The starting design was a 122-residue nanobody that had no settled position on its target, a bacterial DUF1579 domain-containing protein. Every structure and binding effect described here was computed, not measured.

Target sequence: MITLLFTTSLVQASQTPACNTEQHRAFDFWLGNWQVFKADGSLAGSNRISLAQNGCVLTEQYRTPGGFNGQSLNMFDSNRGLWHQTWVDNSGSLLLLEGNIVDNDMLLSGAITTAEGEVQQQRIRWTPNQDGSIRQHWQAQMADGNWVTLFDGLYKKVADHNKEGN

Starting nanobody: QVQLVESGGGLVQAGGSLRLSCAASGLTLDRYANGWFRQAPGKEREFVAAIDRDGSTDYADSVKGRFTISRDNSKNTQYLQMNSLKPEDTAVYYCAAGRGGPFGGFFWFLYWGQGTQVTVSS

Modelled complex:
């Protein structure tokens, strides 16, 4: 005797999720648990990048040995066709960045305005390398138009500690 | 109006020492991360040292152990003590103030000095 069961839930499971486009997955190379190294090879901190909100948001949790830490929310704003990051941290900083993939890199930029009205442009480039590492290159623009590197870091994946029974 | 003014640069023989000062007006330095950058001819401006609001410090590898950043809040002044100087340390040195962490993380250097020349002869 073969019983055929049909469930109405299969019809709903086939519907398109809100954030499943190629543009929404463009920053997925950043997902994971990372150690972040400075250009001199010393440890800068650790970073956990996770999907949230049914894949519509990438969250960042950045920590350092010295107690600086921060968070970001990252999303593709389909109405404007741009990626957006909001960064906040325990020093009271706010950074708002927008941009998109350029070739294989994520390139985000934004302006910081001082209390006196001076504007400084910032840009951050994430480059996924062939070996699975990521370069994060962060620059600020000087008044003469030249760029200064504020951070040049290398992300290396770490083993997922949850697989080790913790 | 915010100003950061460097002083203490000059000519020094290799192996010598200099102390740079950066006096601030129009802001209170201990409410910001403070830092030093340098630019040699034909090169990009590079990070040298930072001190955060809690006193935590960070240094470029090329200067670690030789340079010391400090702050005197009563004088609203930051300092860079440079020991065991090398010809490769020859550059214009800029002080800066901003937000962010001291471990080369996300520094927001918003205010910059006009620079002081350091020349290290062999």
């Amino acid at each position: 005797m073969i019983t055929l069961l049909f469930t109405t839930s299969l019809v709903q499971a086939s519907q398109t999720p809100a954030c499943n486009t190629e543009q929404h997955r463009a920053f997925d190379f950043w997902l994971g648990n990372w150690q972040v190294f400075k250009a001199d090879g010393s440890l800068a901190g650790s970073n956990r990048i996770s999907l949230a909100q049914n894949g519509c948001v990438l969250t960042e949790q950045y920590r350092t040995p010295g107690g600086f830490n921060g968070q970001s929310l990252n999303m593709f704003d389909s109405n404007r066709g741009l990626w957006h990051q909001t960064w906040v941290d325990n020093s009271g900083s706010l950074l708002l960045l927008e941009g998109n993939i350029v070739d294989n890199d994520m390139l985000l930029s934004g302006a910081i305005t001082t209390a006196e009205g001076e504007v400084q442009q910032q840009r951050i480039r994430w480059t996924p390398n062939q070996d699975g590492s990521i370069r994060q290159h962060w620059q600020a623009q000087m008044a003469d138009g030249n760029w200064v590197t504020l951070f040049d870091g290398l992300y290396k994946k770490v083993a997922d500690h949850n697989k080790e029974g913790n | 109006q915010v100003q950061l003014v460097e002083s203490g640069g000059g000519l020094v023989q290799a192996g010598g020492s200099l102390r740079l000062s950066c006096a601030a007006s129009g802001l209170t330095l201990d409410r910001y991360a403070n830092g030093w950058f340098r630019q040699a001819p034909g090169k990009e401006r590079e990070f040298v040292a930072a001190i955060d609001r809690d006193g935590s410090t960070d240094y470029a590898d090329s200067v670690k152990g030789r340079f010391t950043i400090s702050r005197d809040n009563s004088k609203n002044t930051q300092y860079l003590q440079m020991n065991s100087l090398k010809p490769e340390d020859t550059a214009v040195y800029y002080c800066a103030a901003g937000r962010g962490g001291p471990f080369g993380g996300f520094f927001w250097f918003l205010y910059w000095g006009q620079g002081t020349q350091v020349t290290v002869s062999s």

Residues are numbered sequentially along each chain, not by an antibody scheme. All mutations were in the binder, whose three variable loops are CDR1, CDR2 and CDR3.

The first variant put tyrosine in place of Phe107 and leucine in place of Trp108, both in CDR3. The thing to know about this pair is that it strengthened the predicted interaction. The nanobody now took a definite position, with its Leu108 against target Ile112, Gln122 and Trp138, a largely hydrophobic patch that plausibly suited leucine. Its Tyr107 only grazed target Trp138 and Leu150. Neither mutation was tested alone, and both were carried forward.

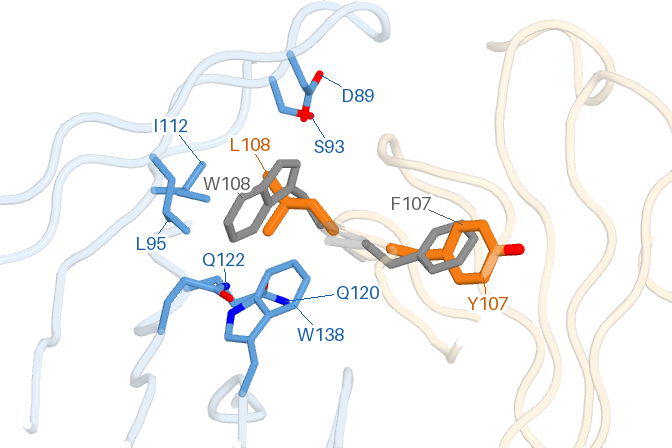
Tyrosine in place of Phe107 and leucine in place of Trp108, with old side chains gray, new ones orange, and target residues including Ile112, Gln122 and Trp138 blue. Only one of the repeated predictions is pictured each time, with dashes for its possible hydrogen bonds; the description keeps to bonds found in a majority of the models.

Next came aspartate in place of Gly101 and alanine in place of Gly105, also in CDR3. The computed verdict was an impaired binder. Position 101 only brushed target Phe68, before and after. Gly105 had lightly touched target Trp138, Leu150 and Phe151, whereas Ala105 rested on Phe151 and made a backbone hydrogen bond to target Tyr62. However, the binder's Pro102 lost its packing against Phe68. Glycine permits backbone shapes that other residues resist, so replacing it may have distorted the loop.

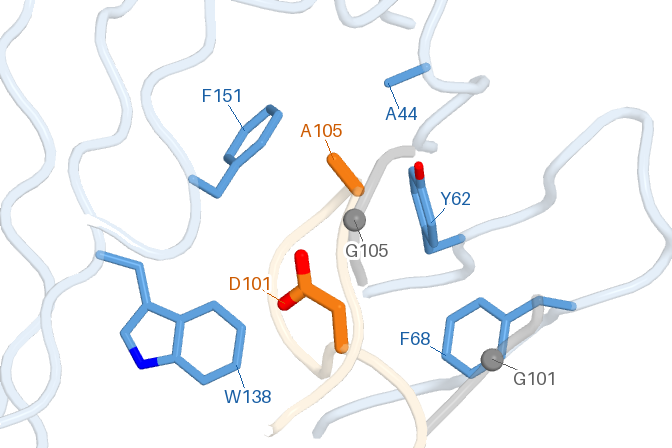
Aspartate in place of Gly101 and alanine in place of Gly105 near target Tyr62, Phe68 and Phe151, with the old binder laid onto the new pose.

When arginine in place of Tyr111 was set against the best design so far, the predicted advantage went to the existing design. This tyrosine, at the end of CDR3, had only skimmed target Glu116. Arginine might have been expected to pair with that glutamate, yet the variant could not be placed reliably. So slight a contact did not explain the loss.

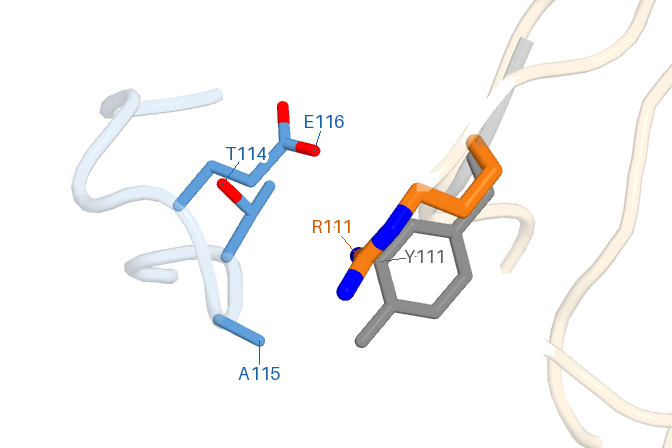
Arginine in place of Tyr111, with target Thr114, Ala115 and Glu116.

Another change in CDR3 was tyrosine in place of Gly101 with tryptophan in place of Gly104, and the modelled hold became far looser. Gly101 had been just within reach of target Phe68, and Gly104 of target Lys38 and Phe151. With the aromatic rings added, no dependable binding position remained. The loop may have lacked room for them, or needed the flexibility of glycine.

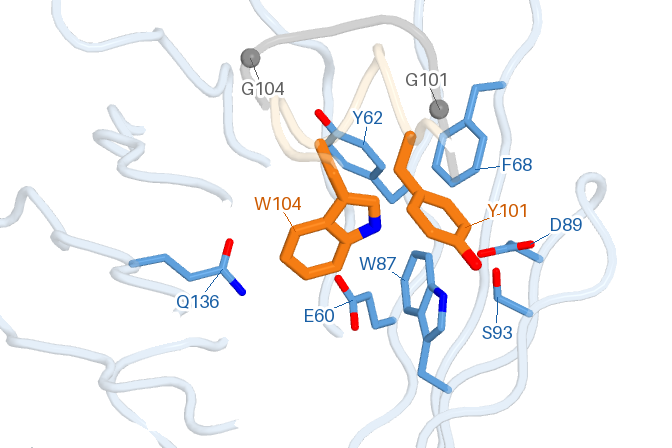
Tyrosine in place of Gly101 and tryptophan in place of Gly104, laid onto the earlier design's pose near target Tyr62, Phe68 and Trp87.

I'd call the following variant, tryptophan in place of Gly104 with aspartate in place of Leu110, a heavy loser for predicted binding. Leu110 of CDR3 had lain against target Ile112 and Thr114, and the variant had no clear placement. A charge would probably sit poorly beside isoleucine, but the tryptophan had also featured in the previous large loss, so the blame could not be divided.

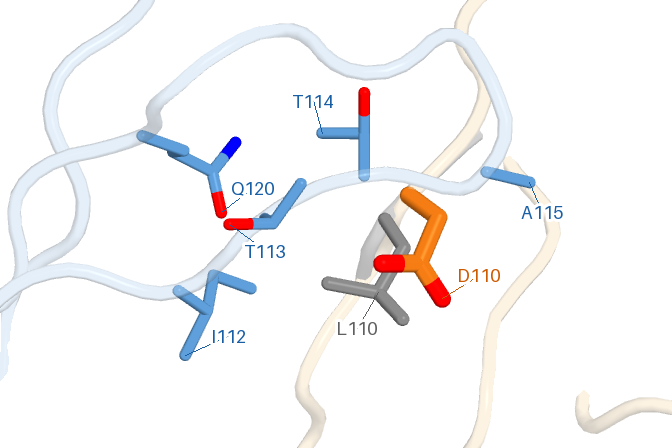
Aspartate in place of Leu110, with target Ile112, Thr114 and Gln120.

Carrying lysine in place of Arg99 and histidine in place of Phe106, both in CDR3, the binder was predicted to attach more firmly. Arg99 had made glancing contact with target Ser91, Gly92 and Ser93, while Lys99 settled against Ser91. Phe106 had sat among the target's aromatic Tyr62, Phe68, Trp138 and Phe151. His106, a smaller ring with polar nitrogens, kept Phe151, leaned on target Leu150 and hydrogen-bonded to its backbone.

Other contacts shifted too. Binder Pro102 left target Phe68 for Trp87 and Trp138, binder Phe103 left target Gly66 for Gln136, and binder Asp61 stopped packing against target Asp40. The gain may have reflected this wider rearrangement, and both mutations were kept.

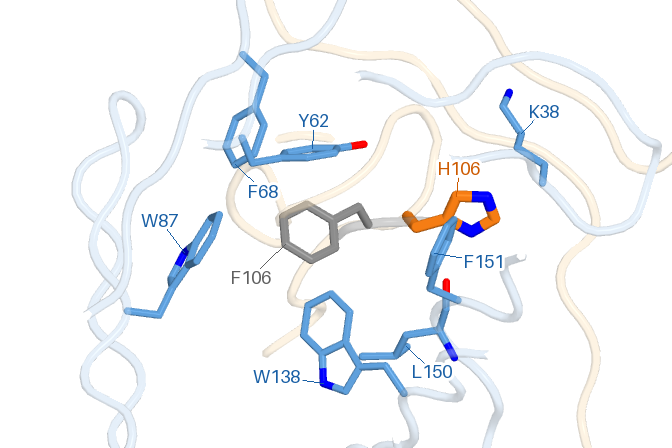
Histidine in place of Phe106, with target residues including Tyr62, Leu150 and Phe151.

The main point about serine in place of Asp58 with lysine in place of Gly100 is that they greatly weakened the computed interaction. Asp58 in CDR2 had formed a salt bridge with target Lys38, and the backbone of Gly100 in CDR3 had hydrogen-bonded to target Ser91. The variant found no convincing position. Neutral serine cannot form a salt bridge, and lysine may have crowded the loop, so either could have been responsible.

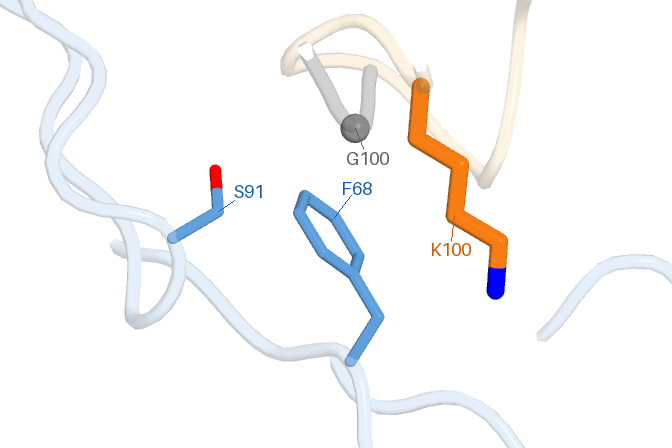
Lysine in place of Gly100, with target Phe68 and Ser91.

For aspartate in place of Leu108, the predicted verdict was a severely impaired binder. The leucine had nestled against target Ile112 and Trp138, and with aspartate the binding position became uncertain. The two side chains are broadly similar in shape, which pointed to chemistry as the cause: a carboxylate pays dearly for giving up water against a nonpolar surface.

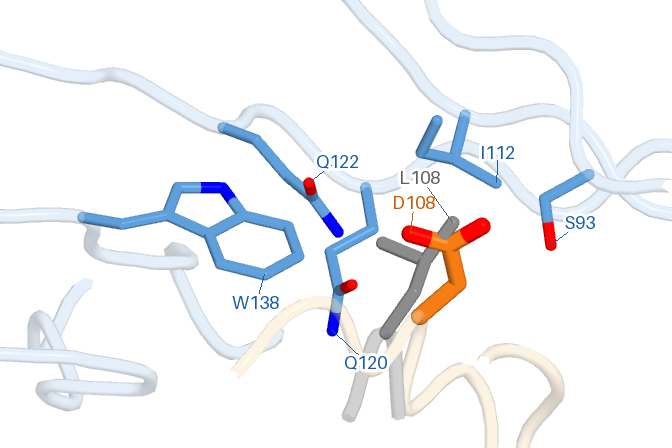
Aspartate in place of Leu108, with target Ile112, Gln122 and Trp138.

With glycine in place of Phe103 compared against the best design so far, the predicted advantage went to the variant. This CDR3 phenylalanine had pressed against target Gln136, whereas glycine only grazed target Tyr62, Gln136 and Phe151. Binder Pro102 gained contact with target Ile124, but binder His106 lost both its packing and its hydrogen bond with target Leu150. The contacts alone did not account for the improvement, though a smaller, more flexible residue may have relieved strain. Gly103 was carried forward.

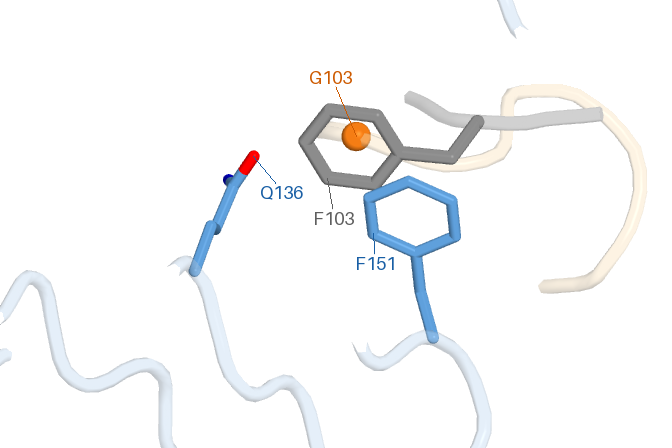
Glycine in place of Phe103 near target Gln136 and Phe151, with the old binder laid onto the new pose.

In CDR2, a change to threonine in place of Arg53 left the modelled hold neither appreciably tighter nor looser. Arginine had reached target Ser91, and the shorter threonine made no lasting contact. That suggested the arginine contributed little, although it stayed in the design.

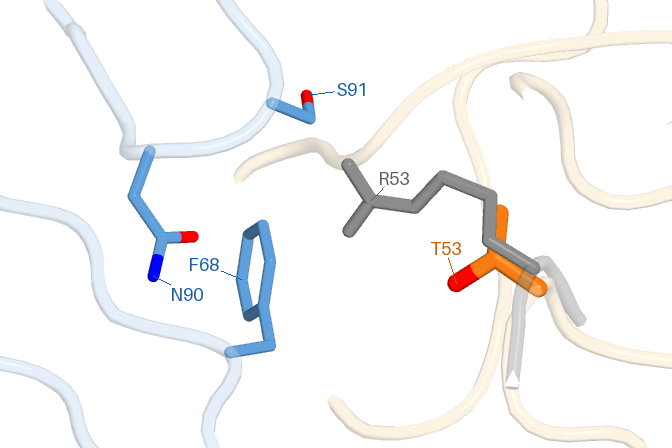
Threonine in place of Arg53, with target Phe68, Asn90 and Ser91.

I'd call serine in place of Pro102, in CDR3, a winner for predicted binding. Proline had lain against target Trp87, Leu95, Ile124 and Trp138. Serine sat instead against target Gly66 and Phe68, with a backbone hydrogen bond to target Thr64. Further hydrogen bonds appeared from binder Lys99 to the backbone of target Gly92, from the backbone of binder Gly103 to target Lys38, and from binder His106 to target Tyr62. The backbone of binder Gly100 lost its bond to target Ser93.

Proline restricts the backbone and has no amide hydrogen to donate, so its removal may have let the loop trade hydrophobic packing for a better polar fit. Ser102 joined the best design so far.

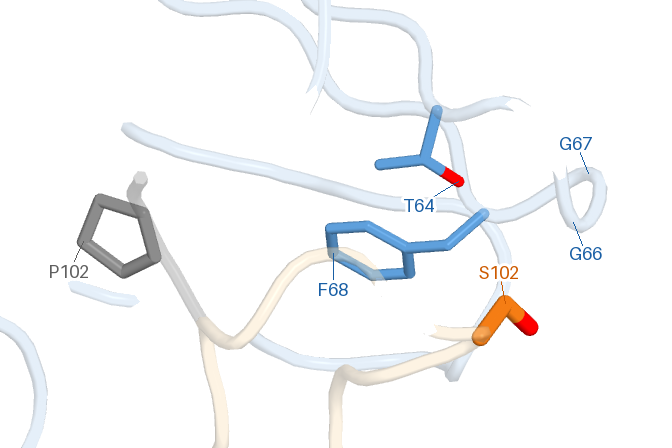
Serine in place of Pro102 near target Thr64, Gly66 and Phe68, with the old binder laid onto the new pose.

With valine in place of Leu29 and leucine in place of Asn34, the binder was expected to attach about as firmly as before. Neither CDR1 position touched the target consistently, before or after. Elsewhere, binder Arg53 and Asp61 lost their packing with target Ser91 and Asp40 respectively, and binder Lys99 lost its hydrogen bond to target Gly92, apparently at little net cost. The mutations were not kept.

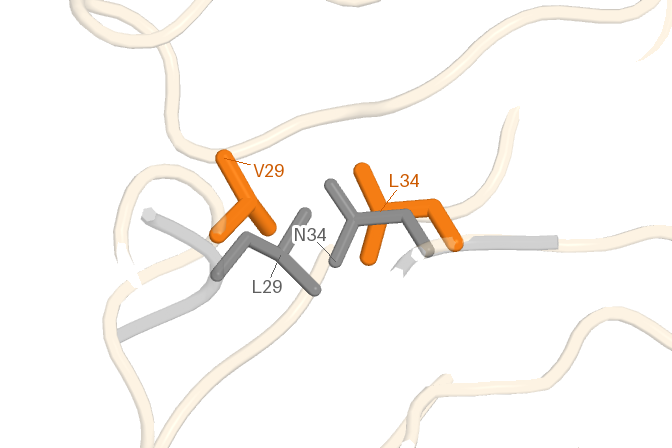
Valine in place of Leu29 and leucine in place of Asn34, with no target residue close enough to be drawn.

The thing to know about isoleucine in place of Arg53 with glutamine in place of Gly105 is that they weakened the predicted interaction. Ile53 gave up the arginine's contact with target Ser91. Gly105 had skimmed target Lys38, Leu150 and Phe151, and Gln105 pressed against Lys38 and Phe151, while binder Lys99 lost its bond to target Gly92. Since threonine had been tolerated at position 53, the glutamine seemed the likelier cause.

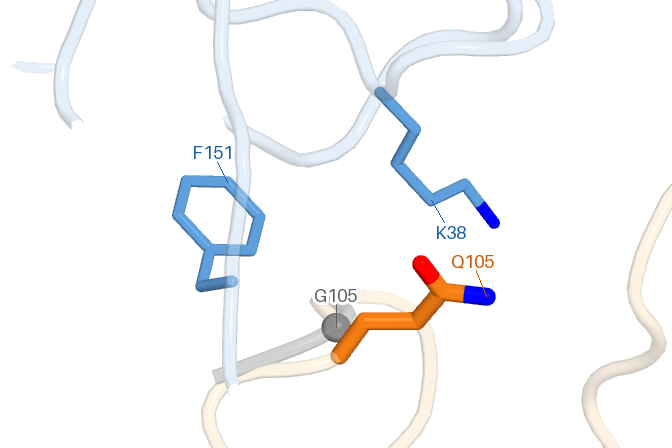
Glutamine in place of Gly105, with target Lys38 and Phe151.

Another variant combined serine in place of Asp30 with glutamine in place of Gly105, and the computed verdict was a poorer binder. Position 30, in CDR1, had no persistent target contact with either side chain. Gln105 again lay against target Lys38 and Phe151, and this time binder Lys99 lost its packing against target Ser91.

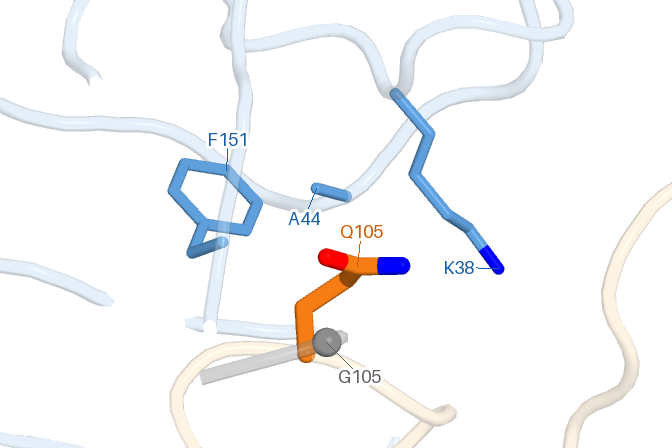
Glutamine in place of Gly105, with target Lys38, Ala44 and Phe151.

When glutamine in place of Gly105 alone faced the best design so far, the predicted advantage stayed with the existing design. Glutamine again replaced the glycine's light touch with packing against target Lys38 and Phe151. Meanwhile binder Lys99 lost its packing with target Ser91 and its bond to Gly92, and binder Ser102 came away from target Gly66. This mutation was therefore sufficient to cause a loss, probably because accommodating a side chain here displaced other parts of the loop.

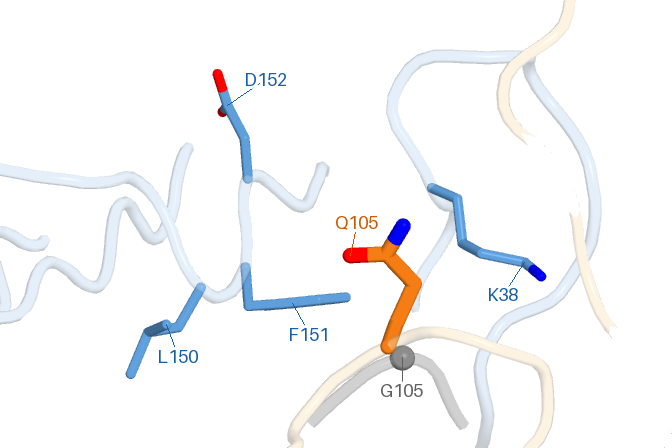
Glutamine in place of Gly105, with target Lys38, Leu150, Phe151 and Asp152.

The best design overall was the one reached with serine in place of Pro102, which also carried Lys99, Gly103, His106, Tyr107 and Leu108. It was predicted to bind far better than the start, with a confidently modelled interface.

Final nanobody: QVQLVESGGGLVQAGGSLRLSCAASGLTLDRYANGWFRQAPGKEREFVAAIDRDGSTDYADSVKGRFTISRDNSKNTQYLQMNSLKPEDTAVYYCAAGKGGSGGGHYLFLYWGQGTQVTVSS

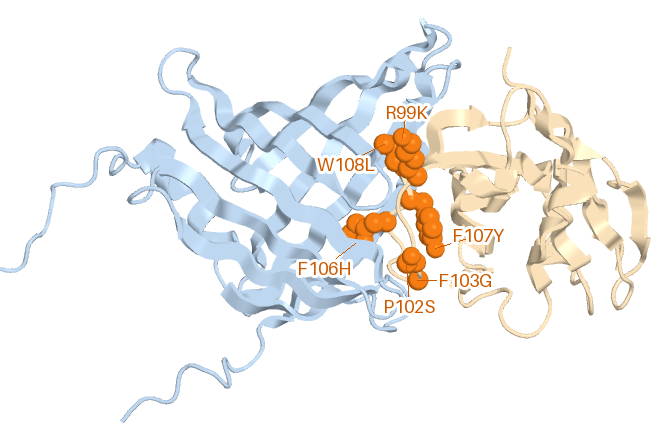
The whole final complex, with the target pale blue, the binder pale orange and the side chains that differ from the start as orange spheres.

Against this target, the predictions favored a CDR3 with a nonpolar anchor and a compact, flexible stretch before it. The anchor was leucine at binder position 108, on target Ile112 and Trp138, alongside binder Phe109 on target Leu150 and binder Leu110 on Ile112. Binder Tyr111 lay against target Thr114 and hydrogen-bonded to Glu116. Positions 100 to 105 did best as glycines around Ser102, offering backbone hydrogen bonds to target Ser91, Thr64 and Lys38. On either side, binder Lys99 and His106, introduced only as a pair, combined packing with hydrogen bonds to target Gly92 and Tyr62.

Outside CDR3, binder Asp58 and Lys64 formed salt bridges with target Lys38 and Asp40, and framework Phe37, Arg45 and Trp112 covered the target's Met142 and Val148 patch, although none was tested singly. The mutations tried in CDR1 and at position 53 offered no evident gain. The predictions argued against aspartate at 108, arginine at 111 and glutamine at 105 and, less certainly because the mutations came in pairs, against aspartate at 110, losing Asp58, or putting bulky or charged side chains at 100, 101 and 104.